Q: What is the target, and where does the binder sit?

A: It is the GST C-terminal domain of rice DHAR1, a probable cytosolic glutathione S-transferase. The site is largely helical, spanning the domain's first helix, a central helix and its C-terminal stretch. The binder is a three-helix minibinder of 65 residues.

Q: Here is the target sequence: DSDVITQVIEEKYPTPSLVTPPEYASVGSKIFSCFTTFLKSKDPNDGSEKALLTELQALEEHLKAHGPFINGQNISAADLSLAPKLYHLQVALEHFKGWKIPEDLTNVHAYTEALFSRESFIKTKAAKEHLIAGWAPKVNA

And the starting binder: QSYEEELIFDFRLFLEEAEKEPFSPEKFFMAYMQLKLFVEEQGNSEEAKKALEEFEKFIMEEIKN

Backbone model:
């Protein structure tokens, strides 16, 4: 975990704060594990898709009530942690499963569009082909 | 192999360019999270691990100043 790095950055550069309030720190925290389970699944009836959708729906409800970011108007650590995870999810599930986040999760879609358009994200994101190449051995196993 | 080299090059270039600007917490945190996720989930070469260590050292040194 990167808690030490986050804490040190916040101590030196407290404005603007990137601290996510404790009550919101776990929002979306199960999405990545549910994603990888579904991505590697070879049994369409093992419940892995439903588990992922449950977590994405929970994120949808949070963003609807508290958005556009997890802590409202200001991006914070929880968003920065979740952004690369949602990008991996989007690219890998579309490629390997032909699967996309349901269109009725409109707040999740707006959220990913906002995160993926930030300069901070664009400068260091993996190219889609590199991301796919990295997951292929794990999916094809 | 070649995709790891390209990704690592991009992170090192990010650090080189960032030295020319005031420290941006959002940019560094986001880049760190992207690199960390790559190293933990896809890249496990010694070069990838070294790139993450370089990033962490850069952040820690920045904080000292």
């Amino acid at each position: 975990d990167s808690d030490v790095i986050t804490q040190v950055i916040e101590e030196k550069y407290p404005t603007p704060s990137l601290v996510t309030p404790p009550e919101y720190a776990s929002v979306g925290s199960k999405i990545f594990s549910c994603f990888t389970t579904f991505l590697k699944s070879k049994d369409p009836n093992d419940g892995s898709e439903k588990a992922l959708l449950t977590e994405l729906q929970a994120l949808e409800e949070h963003l609807k009530a508290h958005g556009p970011f997890i802590n409202g108007q200001n991006i914070s650590a929880a968003d920065l942690s979740l952004a690369p995870k949602l990008y991996h999810l989007q690219v890998a599930l579309e490629h390997f499963k032909g699967w996309k986040i349901p269109e009725d999760l409109t707040n999740v879609h707006a959220y990913t569009e906002a995160l993926f358009s930030r300069e901070s994200f664009i400068k260091t994101k993996a190219a889609k082909e590199h991301l796919i190449a990295g997951w292929a051995p794990k999916v094809n196993a | 192999q070649s995709y790891e080299e390209e990704l690592i090059f991009d992170f090192r270039l990010f650090l080189e360019e960032a030295e020319k600007e005031p420290f941006s917490p959002e940019k560094f945190f986001m880049a760190y999270m992207q690199l960390k996720l790559f190293v933990e989930e896809q890249g496990n070469s010694e070069e990838a691990k070294k790139a993450l260590e370089e990033f962490e050292k850069f952040i820690m040194e920045e904080i000292k100043n």

What is the evidence?

A: Every structure and outcome here is computed, and none comes from a binding measurement. Each design makes substitutions in the best binder so far, the baseline, and is compared with it.

Q: Is there any binding penalty from Ile63→Ala?

A: None is predicted, and no bonus either. In helix 3, Ile63 touches target Val8, Ile9, Lys12 and Tyr13, while alanine reaches only Val8. The other contacts seem dispensable, and the baseline stays.

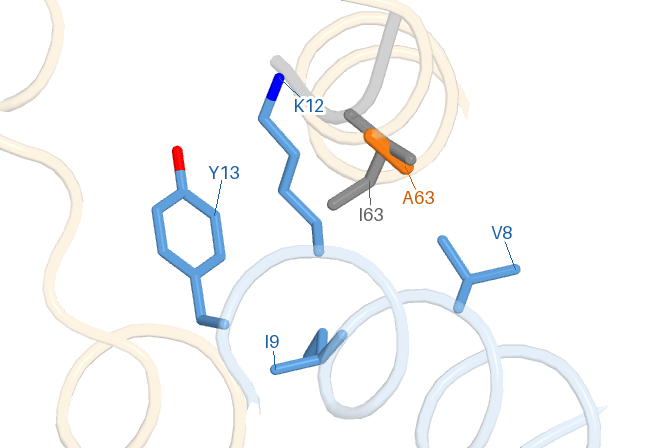
Ile63→Ala, with the old side chain gray, the new one orange, and target Val8, Ile9, Lys12 and Tyr13 blue. Here and below, any dashes link polar atoms that lie close in one sampled model; only those that persist from model to model count as bonds in the text.

Q: Is Phe11→Trp + Phe23→Trp + Glu41→Trp expected to keep, gain or lose binding?

A: It is likely to lose binding. Trp11 in helix 1 only grazes target Thr124, and loop residue 23 lets go of target Ile9 and Tyr13. Trp41 in helix 2 touches more residues than glutamate does, but leaves target Phe32.

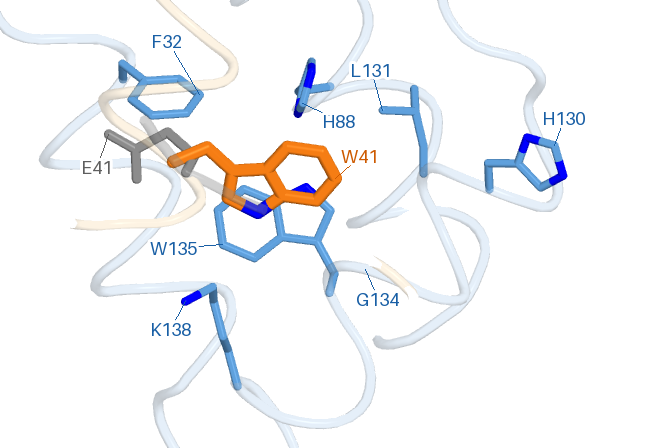
Glu41→Trp beside target Phe32, His88, Trp135 and Lys138.

Q: Gln34→Asn + Ile59→Leu: good idea or bad idea for binding?

A: Bad idea; predicted binding drops. In helix 2, the shorter Asn34 keeps the hydrogen bond to target Thr124 but loses the one to the target's Phe121 backbone. In helix 3, Leu59 keeps target Ile5 but loses Ile9. Either could be responsible.

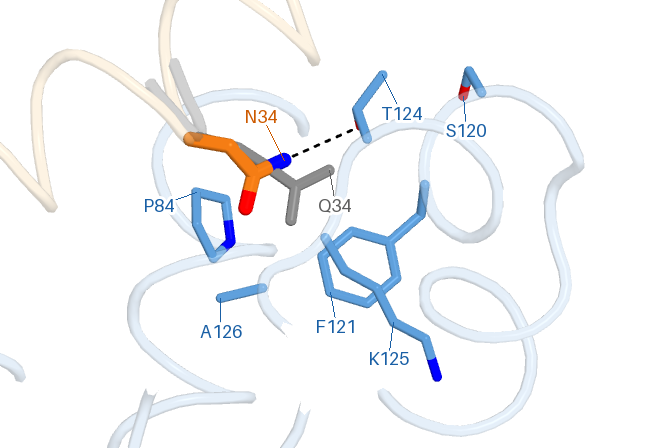
Gln34→Asn with target Pro84, Phe121 and Thr124.

Q: Could Lys27→Pro + Gln42→Leu give a tighter hold?

A: No, the modelled hold is looser. Pro27 removes a salt bridge to target Glu119 and may strain helix 2. At that helix's far end, Leu42 trades a hydrogen bond to the target's Leu131 backbone for nonpolar contact.

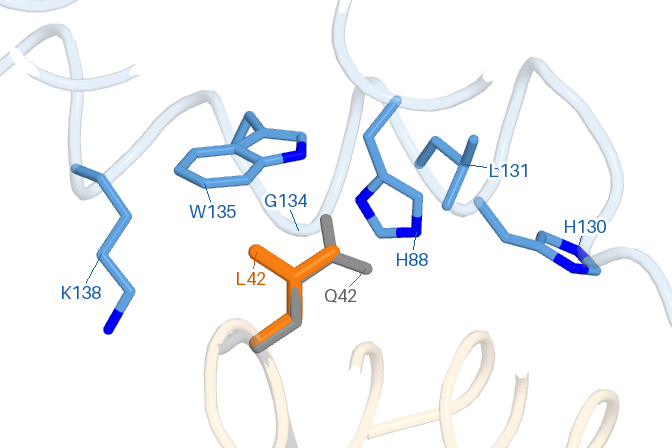
Gln42→Leu near target Leu131, Gly134 and Trp135.

Q: Does Phe23→Trp alone raise, lower or preserve binding?

A: It lowers predicted binding. Phenylalanine rests against target Ile9 and Tyr13, whereas tryptophan finds no lasting contact. The larger ring probably fits this spot poorly.

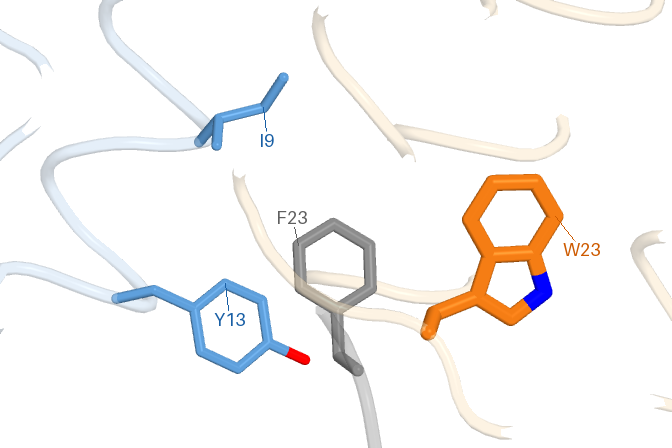
Phe23→Trp with target Ile9 and Tyr13.

Q: Any penalty from Phe29→Ile + Gln42→Leu?

A: None; the prediction is a bonus, and this becomes the baseline. In helix 2, Ile29 keeps target Thr6 and Leu80 and exchanges Leu18 and Ala77 for Ile9. Leu42 loses glutamine's hydrogen bond, while binder Phe38 gains target Ala126 and Leu131. This design alone cannot assign the credit.

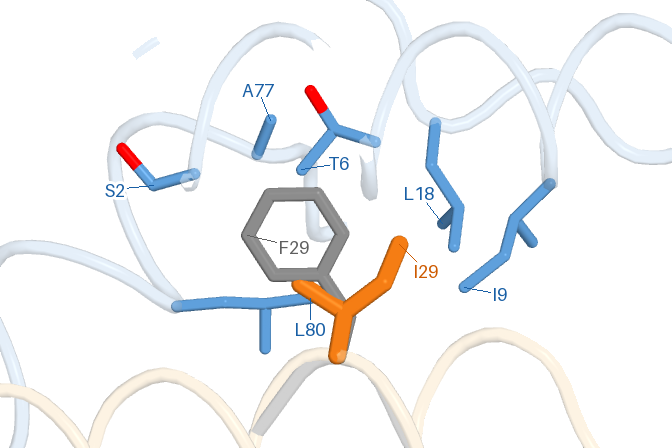
Phe29→Ile among target Thr6, Ile9, Leu18, Ala77 and Leu80.

Q: Should the reversal Leu42→Gln keep, gain or lose binding?

A: It is likely to gain binding, and it is carried forward. Glutamine restores the hydrogen bond to the target's Leu131 backbone, which may outweigh the Phe38 contacts that disappear. The baseline now differs from the start only by Phe29→Ile, so that substitution helps by itself, perhaps because a compact, branched side chain sits better against the target's first helix.

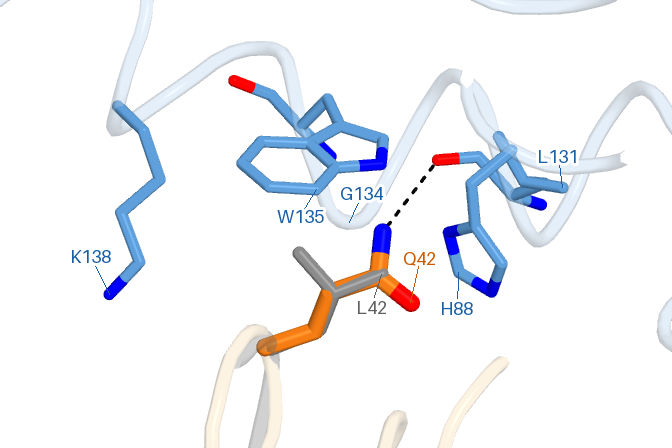
Leu42→Gln beside target Leu131, Gly134 and Trp135.

Q: Is Tyr3→Pro a good or bad idea?

A: Neither, really. Predicted binding holds steady, and the baseline stays. Near the start of helix 1, tyrosine covers target His130, Ala133 and Gly134, while proline retains only His130. Helices often tolerate proline in their first turn, which may apply here.

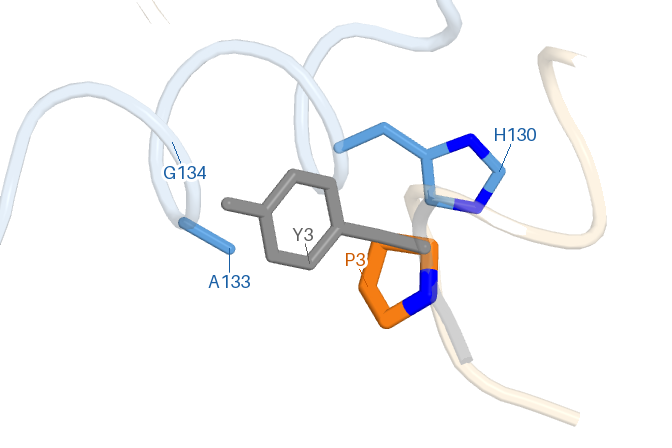
Tyr3→Pro with target His130, Ala133 and Gly134.

Q: Could Ile59→Leu alone tighten the hold?

A: No, a looser hold is expected. Both side chains touch target Ile5 and Ile9, so the local contacts do not explain it. Binder Leu7 and Phe11 lose contacts farther away, suggesting that the altered branching shifts how the binder sits.

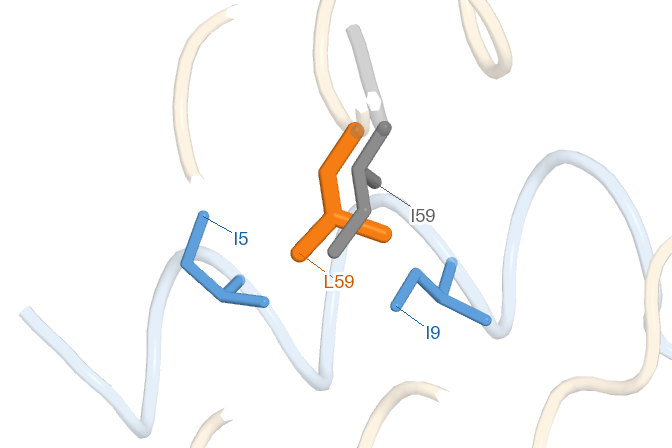
Ile59→Leu against target Ile5 and Ile9.

Q: Does Leu7→Tyr + Phe14→Tyr raise, lower or preserve binding?

A: It lowers it in the model. In helix 1, Tyr7 keeps target Ala126 and adds a hydrogen bond to the target's Thr124 backbone, while Tyr14 keeps target Lys123 and Thr124. Binder Glu17 loses its salt bridge to that lysine, but the cause of the drop is unclear.

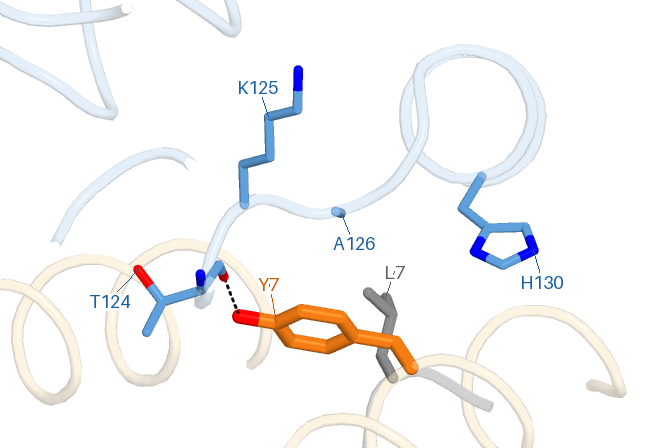
Leu7→Tyr near target Thr124, Lys125 and Ala126.

Q: Does Glu62→Met carry a binding penalty?

A: No computed penalty, and no bonus, so glutamate stays. Either side chain at this helix 3 position merely brushes target Tyr13, which probably leaves little to gain or lose.

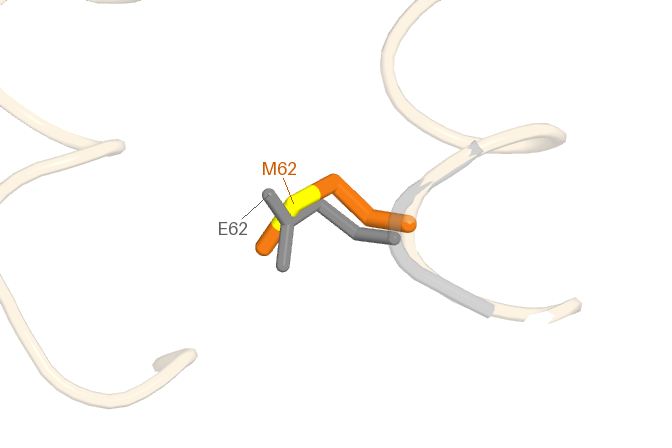
Glu62→Met, with no target residue close enough to be drawn.

Q: Would Phe28→Tyr + Gln42→Leu keep, gain or lose binding?

A: A loss is predicted. Position 28 in helix 2 hardly reaches target Ile9 with either ring. Leu42 again gives up the hydrogen bond to target Leu131, consistent with glutamine's earlier advantage, though the added hydroxyl at 28 could also contribute.

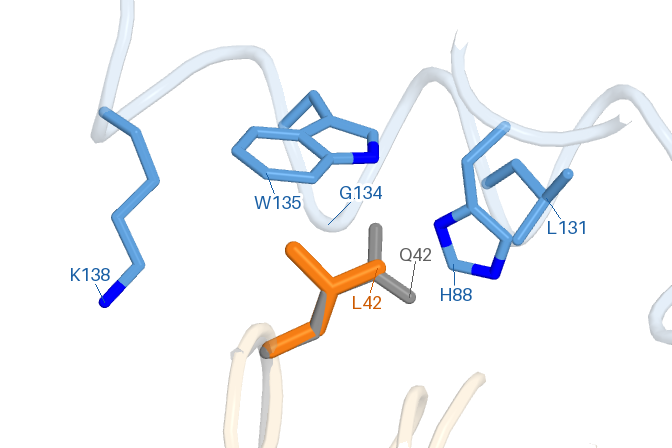
Gln42→Leu with target His88, Leu131, Gly134 and Trp135.

Q: Lys27→Ser + Gln42→Trp + Glu56→Met: good idea or bad?

A: Bad idea; predicted binding drops sharply. Ser27 still touches target Ser120, and Met56 in helix 3 still touches target Ile5. Trp42 moves its hydrogen bond from the backbone of target Leu131 to that of Gly134, and adds target His88 and Lys138. Its bulk may unsettle the interface, but its effect is not isolated.

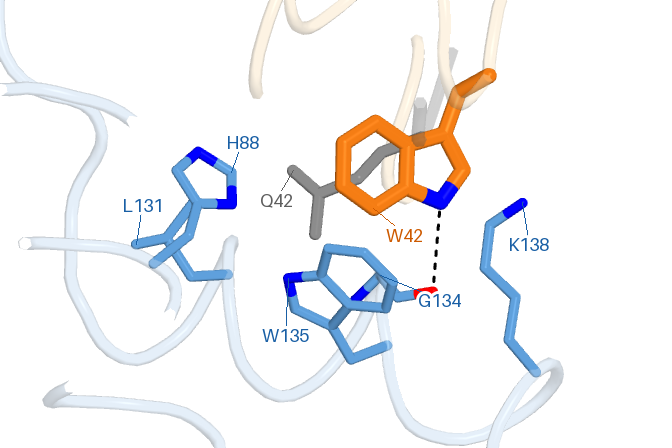
Gln42→Trp among target His88, Leu131, Gly134, Trp135 and Lys138.

Q: Could Leu7→Tyr + Gln42→Leu + Ile63→Ala give a tighter hold?

A: Yes, the modelled hold is tighter, and all three enter the baseline. Tyr7 hydrogen-bonds to the target's Thr124 backbone and lies against Lys125 as well as Ala126. Leu42 loses its hydrogen bond but nestles among target His88, Leu131, Gly134 and Trp135, and binder Phe38 regains its contacts. Ala63 keeps only target Val8.

Each substitution also appears in a design that brings no predicted gain, so the benefit seems to depend on the combination.

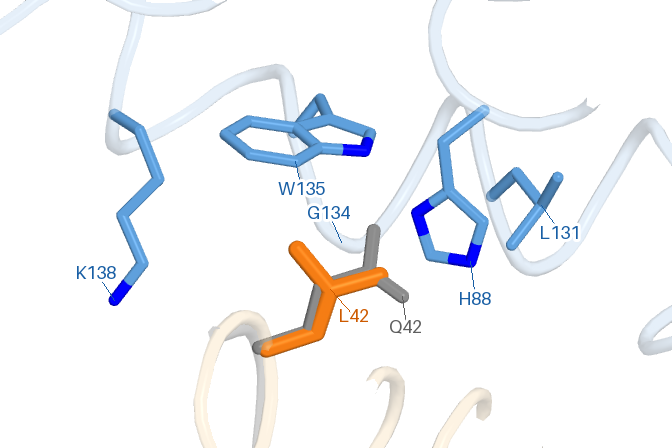
Gln42→Leu beside target His88, Leu131, Gly134 and Trp135.

Q: Does Glu6→Thr + Glu26→Val raise, lower or preserve binding?

A: It preserves predicted binding, and the baseline stays. Thr6 in helix 1 touches target His130 without glutamate's hydrogen bond. Val26 in helix 2 touches only target Leu18, giving up a salt bridge to target Arg118 and a hydrogen bond to Ser120. Such polar contacts may bring little net benefit because water competes for them.

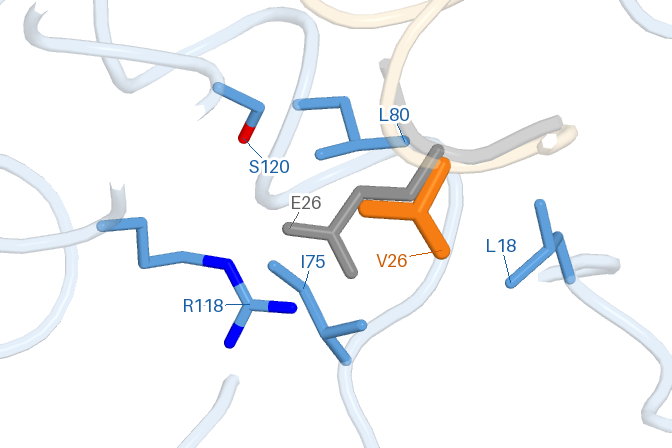
Glu26→Val with target Leu18, Arg118 and Ser120.

Q: Any penalty from Ile29→His + Met33→Phe?

A: None is expected, nor a bonus, so neither is kept. His29 retains isoleucine's partners and adds target Leu18. One turn along helix 2, Phe33 keeps target Leu80 and Ser81 and swaps Ser2 for Thr6. This patch apparently accommodates rings too, although opposing effects could be cancelling.

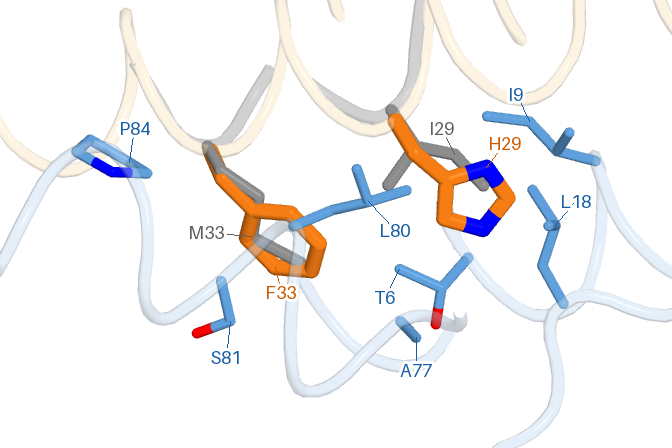
Ile29→His + Met33→Phe near target Thr6, Ile9, Leu18, Leu80 and Ser81.

Q: Is Asp10→Leu + Leu37→Ile expected to keep, gain or lose binding?

A: It is likely to lose binding. Position 10 in helix 1 only skims target His130 either way, and position 37 in helix 2 keeps target Phe32, Pro84, Lys85 and His88. The contacts leave this loss unexplained.

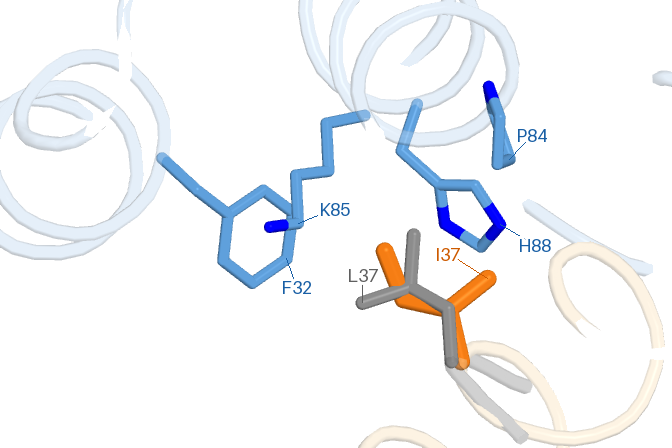
Leu37→Ile among target Phe32, Pro84, Lys85 and His88.

Q: Is Met30→Tyr + Tyr32→Phe + Glu62→Ile a good or bad idea?

A: Bad idea; computed binding falls. In helix 2, Tyr30 keeps methionine's partners and adds target Pro84 and a hydrogen bond to the target's Leu115 backbone. However, binder Glu26 loses packing against target Ile75 and Ser120, possibly through crowding. Binder Phe32 keeps tyrosine's contacts, while position 62 loses a backbone hydrogen bond to target Lys12.

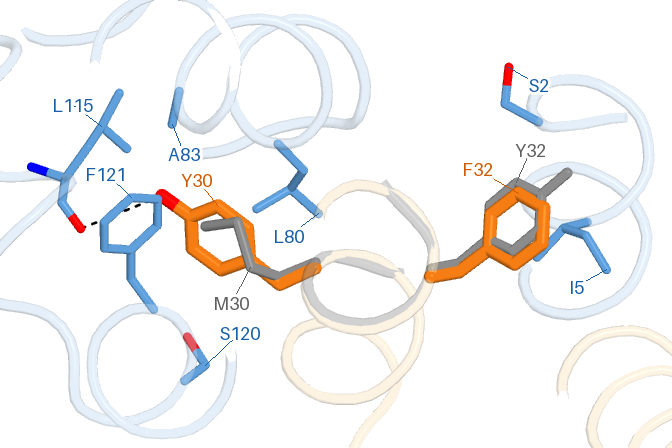
Met30→Tyr + Tyr32→Phe with target Ser2, Ile5, Leu80, Leu115 and Phe121.

Q: Which design is best overall?

A: The one carrying Leu7→Tyr + Phe29→Ile + Gln42→Leu + Ile63→Ala. It is predicted to bind far better than the start, and its interface is modelled with confidence.

Its sequence is: QSYEEEYIFDFRLFLEEAEKEPFSPEKFIMAYMQLKLFVEELGNSEEAKKALEEFEKFIMEEAKN

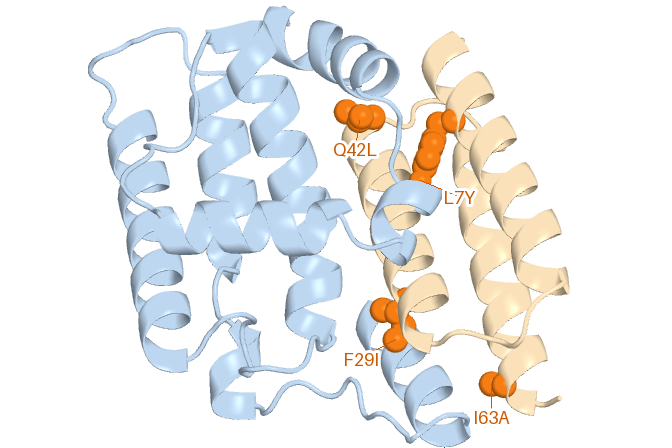
The whole final complex, with the target pale blue, the binder pale orange and side chains that differ from the start as orange spheres.

Q: What does this target want from a binder?

A: The predictions favor a mostly hydrophobic helix 2 at the center. Binder Ile29, Met30 and Met33 surround target Leu80, Leu37 meets target Phe32 and Pro84, and Gln34 supplies a hydrogen bond to target Thr124. On one flank, they favor binder Phe23 and Ile59 against target Ile9, with alanine sufficient at 63. On the other, they favor Tyr7 and Leu42 against the C-terminal stretch when combined with Ala63; without those two partners, glutamine does better at 42.

Binder positions 3, 6, 26 and 62 appear tolerant of the substitutions tried. The predictions argue against Trp23 and Leu59 individually and, less certainly, against designs with extra bulk at 30, 41 or 42, where added contacts come with weaker modelled binding.